The target was a bacterial protein tyrosine/serine phosphatase.

Target sequence: MKTITKTLTLLVFLLSAATLYAEEPRVRPDTWARPIINTDLKNWHRVDDKVYRSAQPNAEEMNAVESFGIEEVLNLRNLFSDDDEAEGTGLVLHRIPSSAGRMTREQVTEALKIINDAKGPILVHCWHGADRTGAVVAAWRMAAHGWSAEAAIDEMVNGGFNFHATYDNLITLLKGLDVEQVRRDAGLPARP

Starting nanobody, numbered sequentially along the chain: QVQLQESGGGLVQPGGSLRLSCIASGRTSDLFLAGWFRQVPGKERTFVSGINWAGGNSYYVNSVKGRFTISRDRAKNTVYLQMNSLKPEDTAVYYCAAQSERSSGIYWGQGTQVTVSS

Predicted complex (target, then binder):
Amino acid sequence: MKTITKTLTLLVFLLSAATLYAEEPRVRPDTWARPIINTDLKNWHRVDDKVYRSAQPNAEEMNAVESFGIEEVLNLRNLFSDDDEAEGTGLVLHRIPSSAGRMTREQVTEALKIINDAKGPILVHCWHGADRTGAVVAAWRMAAHGWSAEAAIDEMVNGGFNFHATYDNLITLLKGLDVEQVRRDAGLPARP
Amino acid sequence: QVQLQESGGGLVQPGGSLRLSCIASGRTSDLFLAGWFRQVPGKERTFVSGINWAGGNSYYVNSVKGRFTISRDRAKNTVYLQMNSLKPEDTAVYYCAAQSERSSGIYWGQGTQVTVSS
């Protein structure tokens, strides 16, 4: 009885110390993509002045995207275009068919070239706006903003976009990017 | 911080009009977006309309397109919602919302009641 009571008291202290050392939910960095005040378009965020990200917009959401001031759309879905959803809009449509489990350096580099060449704000999306979209945005952070792979992956995985942990291949892809080669291949401006 | 103060709510008959105003104060120099949400008792707050502060581009939920017009006056730090052809289903508390370049969160007003009833 007395020994059990002392053990329980020590366990309560250890649990209290453990909860003091348990990570608080981290503060979301202000440099991470920011949610857009909007209706039902899932994962709609502003990455920077030019680049936006989201899940698949429906037809009504494509109209909202255009009315917001976005001019171009990059679709990363493997099997489906945006032609129906963007019908009646003036949006410039781009497409790189891709699979989250097999996304390649070449597909990422092509996406960055499209983003770089865009004349106005561009929305990048897939189905959920999490995995393929996250990989392209992470590569854009590395190539255009000079972020480390670790910082860009942290935003992709922990930024609240619902990244699927089964896609370790995307993390490996990003860690293995030759950023200077990707910048050249995508046509990003030379540094002064 | 940004503080938001709504006004212009009230009781109106179906088919009538109201104009909501929202004055922003505090650190307003870097406003990015402003907008309106509405909430019916027992339901979550839902988006109505938004406006890009600098460029003035506006966007709407489908149920209000053609009836509601959002606008802003940058000199007065004010956003407006002109509500025409009001229907009973537009009855709600209307909230002003704002988002700044420097803040990750959304600033909210206290709400103004709009009631559409005969």

All structures and binding outcomes were computational predictions, and none was measured in the laboratory.

## Variant 1

S58I altered the binder's CDR2, where Ser58 grazed target Ser67, and S100R altered CDR3, where the Ser100 backbone hydrogen-bonded to target Arg34. Predicted affinity was sharply down, and the starting design remained the incumbent. No reliable binding mode emerged. Placing an arginine near target Arg34 may have caused repulsion, although neither change was tested alone.

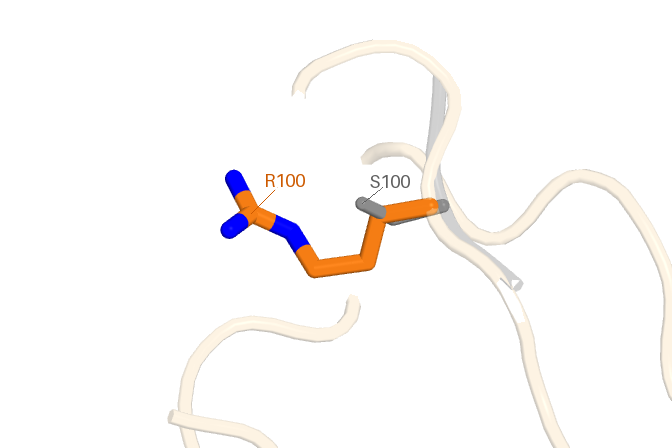
S100R overlaid on the earlier pose, with the old side chain gray and the new orange; target residues, blue in close-ups, were too distant to draw. Each close-up shows one of several predicted models, with close polar atoms joined by dashes; the text counts only contacts that most of the models share.

## Variant 2

L33V shortened CDR1 Leu33, which lay against target Ile36, Ile37 and Phe68. In CDR3, Q99N shortened a side chain hydrogen-bonded to the target Pro35 backbone, and E101L replaced a glutamate salt-bridged to target Arg46. Predicted affinity showed an improvement, and all three changes were carried forward.

Val33 still packed against target Ile37, and Asn99 kept the hydrogen bond. Leu101 retained a backbone bond to target Arg34 and rested against target Arg46, suggesting that nonpolar contact with the arginine could replace charge pairing. Binder Phe32 and Asn52 also gained packing against target Arg34 and Phe68, respectively.

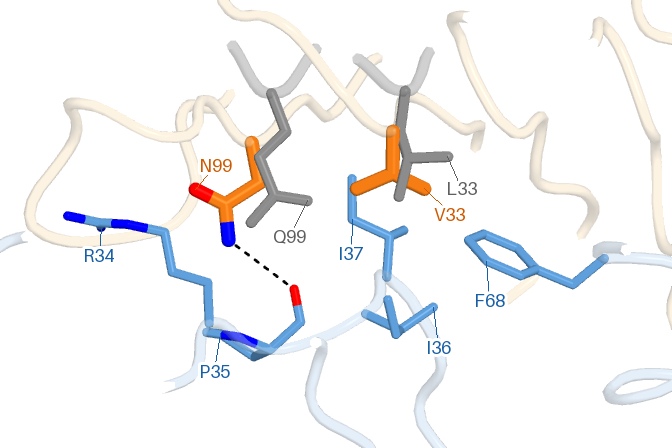
L33V and Q99N beside target Arg34, Pro35, Ile36, Ile37 and Phe68.

## Variant 3

N57Y enlarged CDR2 Asn57, which rested against target Phe68. A98V and S104A altered CDR3 residues that brushed target Ile37 and Arg34, respectively. This variant was predicted to bind far less tightly than the incumbent and could not be placed reliably. Extra bulk at binder position 57 or 98 may have crowded the interface.

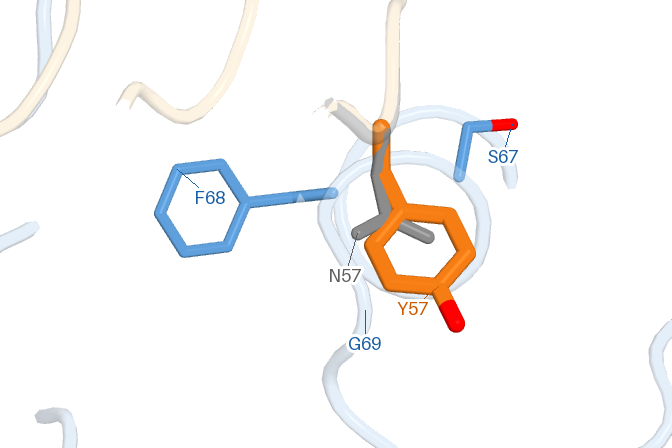
N57Y overlaid on the earlier pose, with target Ser67, Phe68 and Gly69.

## Variant 4

N52D, S104M and I106D were combined. CDR2 Asn52 had packed against target Phe68 and hydrogen-bonded to its backbone. In CDR3, Ser104 skirted target Arg34, while Ile106 covered target Pro35 and Ile37. Computed affinity fell steeply, with no dependable pose. Both aspartates would have brought charge to largely nonpolar surfaces, probably shedding water without adequate compensation.

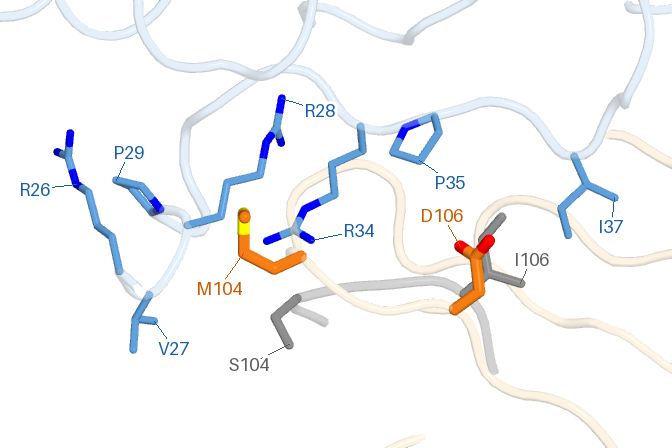
S104M and I106D overlaid on the earlier pose, near target Arg28, Arg34, Pro35 and Ile37.

## Variant 5

G55I and S58A both lay in CDR2, where Gly55 had no consistent target contact and Ser58 grazed target Ser67. Modelled affinity improved on the incumbent, and both changes were retained.

Ile55 lightly touched target Phe68 and Gly69, and Ala58 stayed peripheral. Binder Asn57 gained a hydrogen bond to the target Ser67 backbone, so the benefit may have come from repositioning the loop.

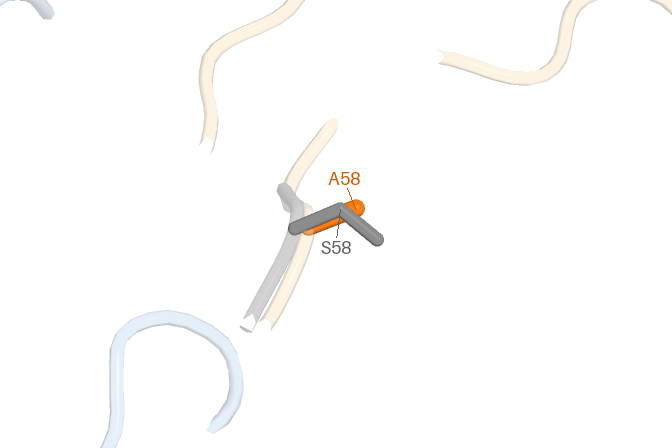
S58A, with no target residue near enough to draw.

## Variant 6

Y59D replaced CDR2 Tyr59, which hydrogen-bonded to the target Ile37 backbone and nestled against target Ile37, Ala64 and Phe68. S104F enlarged a CDR3 serine at the fringe of target Arg28 and Arg34. The variant was expected to bind much more weakly than the incumbent, and its placement was uncertain. Aspartate probably lacked both the reach and the aromatic surface of tyrosine, although S104F may have contributed.

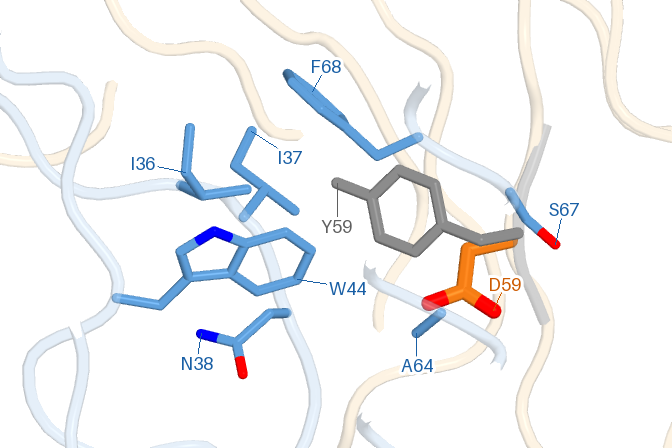
Y59D overlaid on the earlier pose, near target Ile37, Asn38, Ala64 and Phe68.

## Variant 7

R102Y and S103V altered CDR3, where Arg102 brushed target Asp30 and Arg34, and the Ser103 backbone hydrogen-bonded to target Arg34. Predicted affinity was down, and the incumbent stood.

Tyr102 formed a backbone bond to target Arg34, whereas Val103 made only glancing contacts. Binder Phe37 gained packing against target Thr39, but binder Tyr59 lost its packing against target Ile37. A shift in CDR3 may thus have disturbed the wider fit.

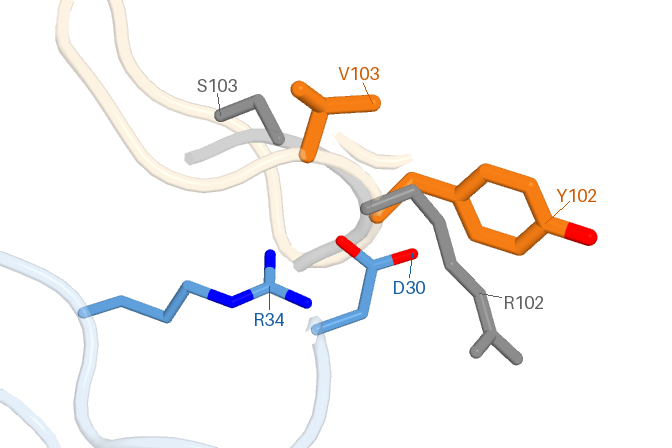
R102Y and S103V beside target Asp30 and Arg34.

## Variant 8

N99L, L101E and S104N all lay in CDR3. Asn99 had hydrogen-bonded to the target Pro35 backbone, Leu101 engaged target Arg34 and Arg46, and Ser104 skirted target Arg28 and Arg34. Computed affinity showed a large decline from the incumbent, without a credible pose. Because the starting design had accommodated Glu101, the inability of the Leu99 side chain to hydrogen-bond was a plausible, though unisolated, cause.

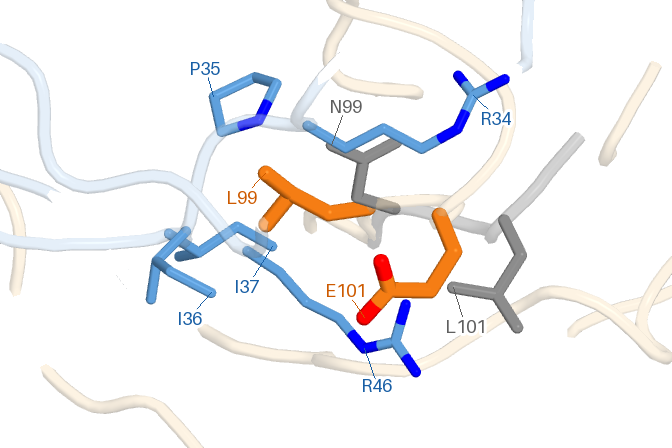
N99L and L101E overlaid on the earlier pose, near target Arg34, Pro35 and Arg46.

## Variant 9

A34V enlarged a CDR1 alanine that grazed target Ile37. L101Y and S103D replaced CDR3 residues whose backbones bonded to target Arg34, with Leu101 also resting against target Arg46. This variant was predicted to bind far less tightly than the incumbent.

Those CDR3 contacts persisted, while Val34 made no consistent contact. Binder Phe32 and Asn99 even gained packing against target Phe68 and Ile37, respectively. The contacts did not explain so large a loss.

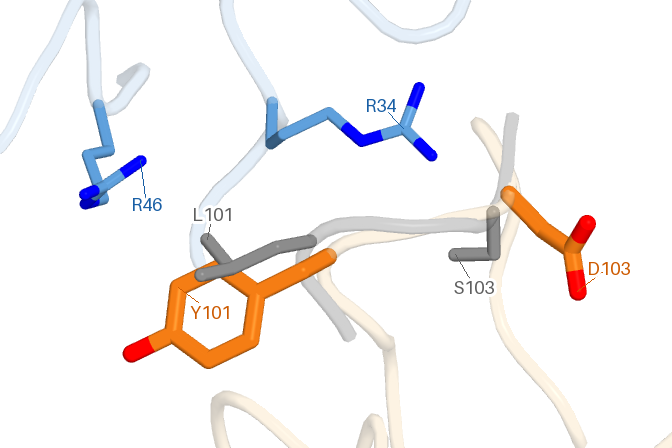
L101Y and S103D beside target Arg34 and Arg46.

## Variant 10

N57D and Y59R introduced charges into CDR2. Asn57 and Tyr59 had both leaned on target Phe68 and hydrogen-bonded to the backbones of target Ser67 and Ile37, respectively. Modelled affinity dropped sharply, and no reliable complex was obtained. Charged groups probably suited this nonpolar patch poorly, consistent with the variant carrying Y59D.

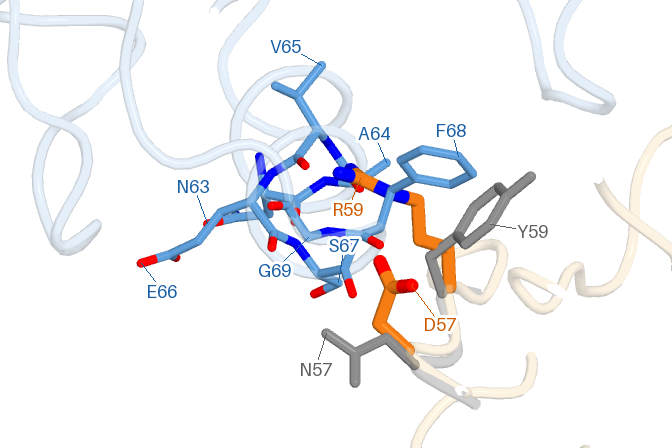
N57D and Y59R overlaid on the earlier pose, along target Asn63 to Gly69.

## Variant 11

N57Y again replaced the CDR2 asparagine contacting target Ser67 and Phe68, now with S100A at a CDR3 serine that only brushed target Arg34. Predicted affinity declined greatly from the incumbent, and the pose was unresolved. Both variants containing Tyr57 had now fared badly, suggesting too little room for its ring.

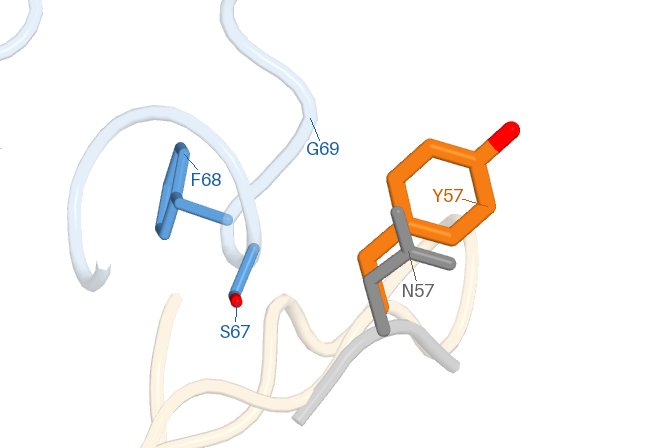
N57Y beside target Ser67, Phe68 and Gly69.

## Variant 12

Y59R replaced the CDR2 tyrosine seated among target Ile37, Ala64 and Phe68. In CDR3, S100A altered a marginal contact with target Arg34, and L101I reshaped the side chain against target Arg46. The variant was expected to bind much less tightly than the incumbent and had no trustworthy placement. Loss of Tyr59 was again the likeliest explanation, as the accompanying changes were conservative.

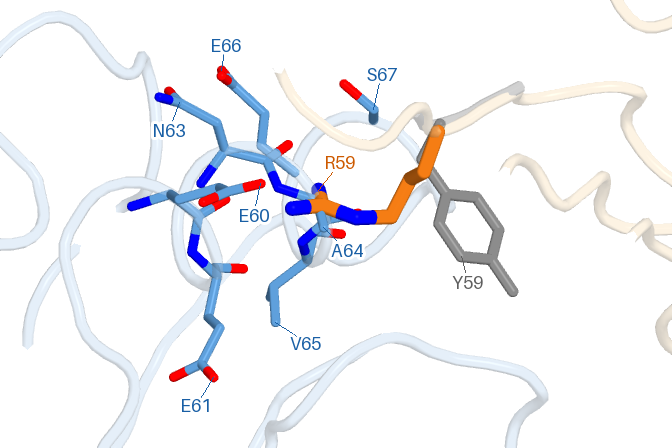
Y59R overlaid on the earlier pose, near target Glu60, Ala64 and Ser67.

## Variant 13

N57G removed the CDR2 side chain that bonded to the target Ser67 backbone and leaned on target Phe68. R102S shortened a CDR3 arginine that grazed target Asp30 and Arg34. Predicted affinity was up, and this variant became the incumbent.

Gly57 and Ser102 touched the same neighbors only lightly, so the contacts did not explain the gain. Glycine may have eased loop strain, or removing the arginine may have reduced repulsion from target Arg34.

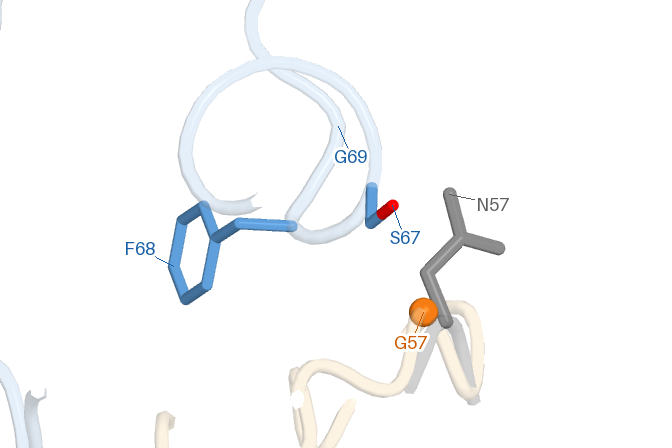
N57G beside target Ser67, Phe68 and Gly69.

## Variant 14

F32V shrank CDR1 Phe32, which lay across target Arg34, Ile36 and Arg46. G35A in CDR1 and A58W in CDR2 enlarged residues that brushed target Ile37 and Ser67, respectively. Computed affinity showed a steep decline from the incumbent.

Binder Ala35 and Asn99 gained packing against target Ile37, and Trp58 bonded backbone to backbone with target Ser67. However, Val32 scarcely reached the target, and binder Tyr59 and Asn62 lost packing against target Ile37 and Glu60, respectively. These losses apparently outweighed the gains.

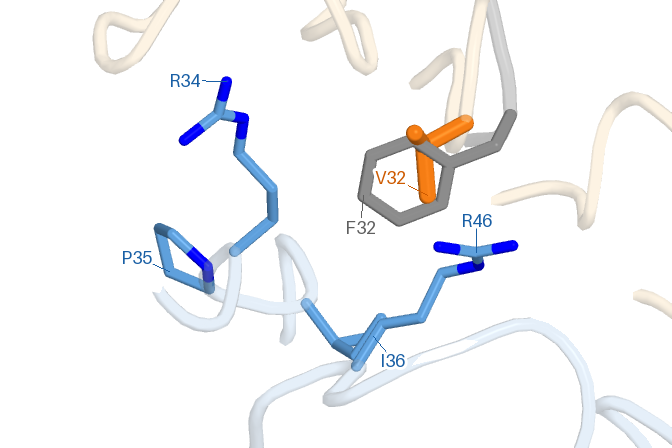
F32V beside target Arg34, Pro35, Ile36 and Arg46.

## Variant 15

F32I replaced the CDR1 ring spanning target Arg34, Ile36 and Arg46. N52Y enlarged the CDR2 asparagine bonded to target Phe68, and S103Y enlarged the CDR3 serine whose backbone bonded to target Arg34. This variant was predicted to bind far more weakly than the incumbent, with no reliable pose. Lost aromatic packing or crowding by either tyrosine could have been responsible.

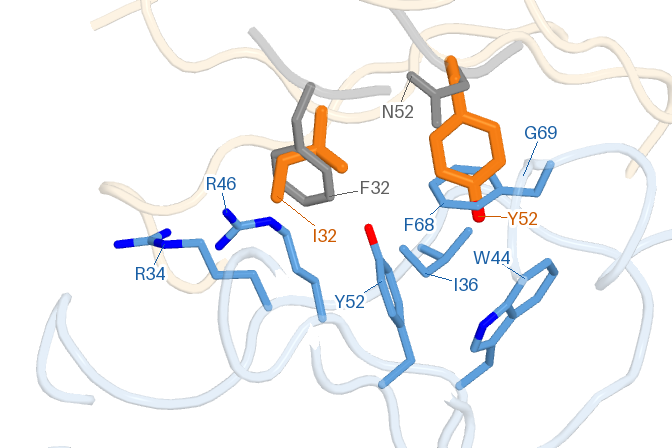
F32I and N52Y overlaid on the earlier pose, near target Arg34, Ile36, Arg46 and Phe68.

## Variant 16

I55V trimmed a CDR2 residue at the edge of target Phe68 and Gly69, and S103D replaced the CDR3 serine bonded through its backbone to target Arg34. Modelled affinity was down relative to the incumbent.

Val55 grazed only target Phe68, and binder Tyr59 lost packing against target Ile37. Asp103 kept the backbone bond but sat close to target Asp30, suggesting repulsion between the carboxylates.

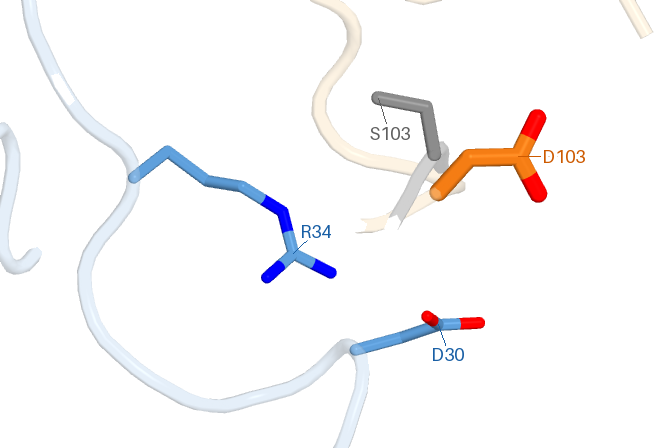
S103D beside target Asp30 and Arg34.

## Variant 17

G35K replaced a CDR1 glycine that skirted target Ile37, and L101D replaced the CDR3 leucine engaging target Arg34 and Arg46. Predicted affinity showed a large decline from the incumbent, and the binding mode was uncertain. Lysine probably brought excess bulk and charge beside target Ile37, while aspartate would have sacrificed the leucine's nonpolar packing.

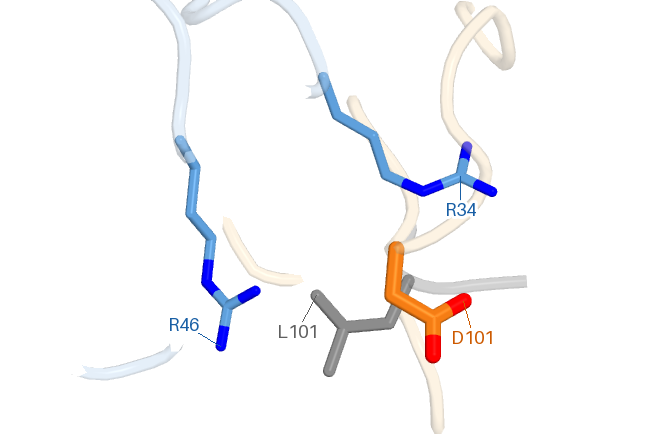
L101D overlaid on the earlier pose, with target Arg34 and Arg46.

## Final design and target preferences

Variant 13 was the best overall and was predicted to bind far more tightly than the starting design. It carried L33V, G55I, N57G, S58A, Q99N, E101L and R102S.

Final sequence: QVQLQESGGGLVQPGGSLRLSCIASGRTSDLFVAGWFRQVPGKERTFVSGINWAIGGAYYVNSVKGRFTISRDRAKNTVYLQMNSLKPEDTAVYYCAANSLSSSGIYWGQGTQVTVSS

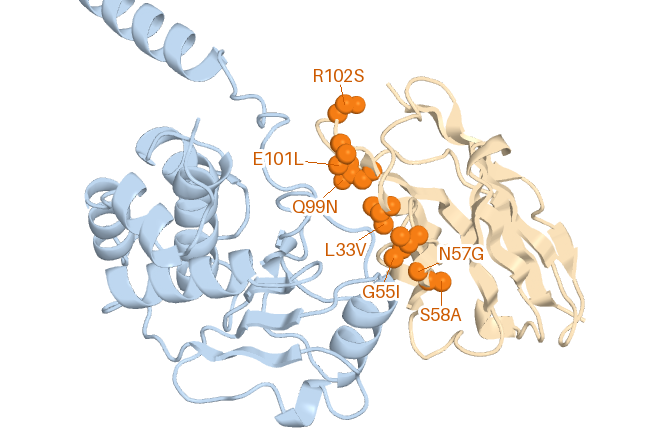
The final complex, with the target pale blue, the binder pale orange and side chains differing from the start as orange spheres.

The predictions favored a hydrophobic enclosure of target Ile37 by binder Val33, Tyr59 and Ile106, together with framework Phe37 and Phe47. Aromatic residues appeared important at binder position 59, where tyrosine both packed and hydrogen-bonded, and at 32, where phenylalanine spanned target Arg34, Ile36 and Arg46.

Neutral polar side chains supplied further anchors: binder Asn52 and Asn99 bonded to the backbones of target Phe68 and Pro35, and framework Asn62 to target Glu60. The binder backbone at 100, 101 and 103 held target Arg34, while Leu101 rested against target Arg46. At the binder's periphery, the preferred combination had isoleucine at 55 and small residues at 57, 58 and 102.

Because changes were always combined, individual preferences remained inferences. The predictions disfavored charge at binder positions 35, 52, 57, 59 and 106, tyrosine at 57, and replacement of Phe32 or Ser103. They favored keeping the aromatic packing and hydrogen-bond anchors intact, with uncharged residues around them.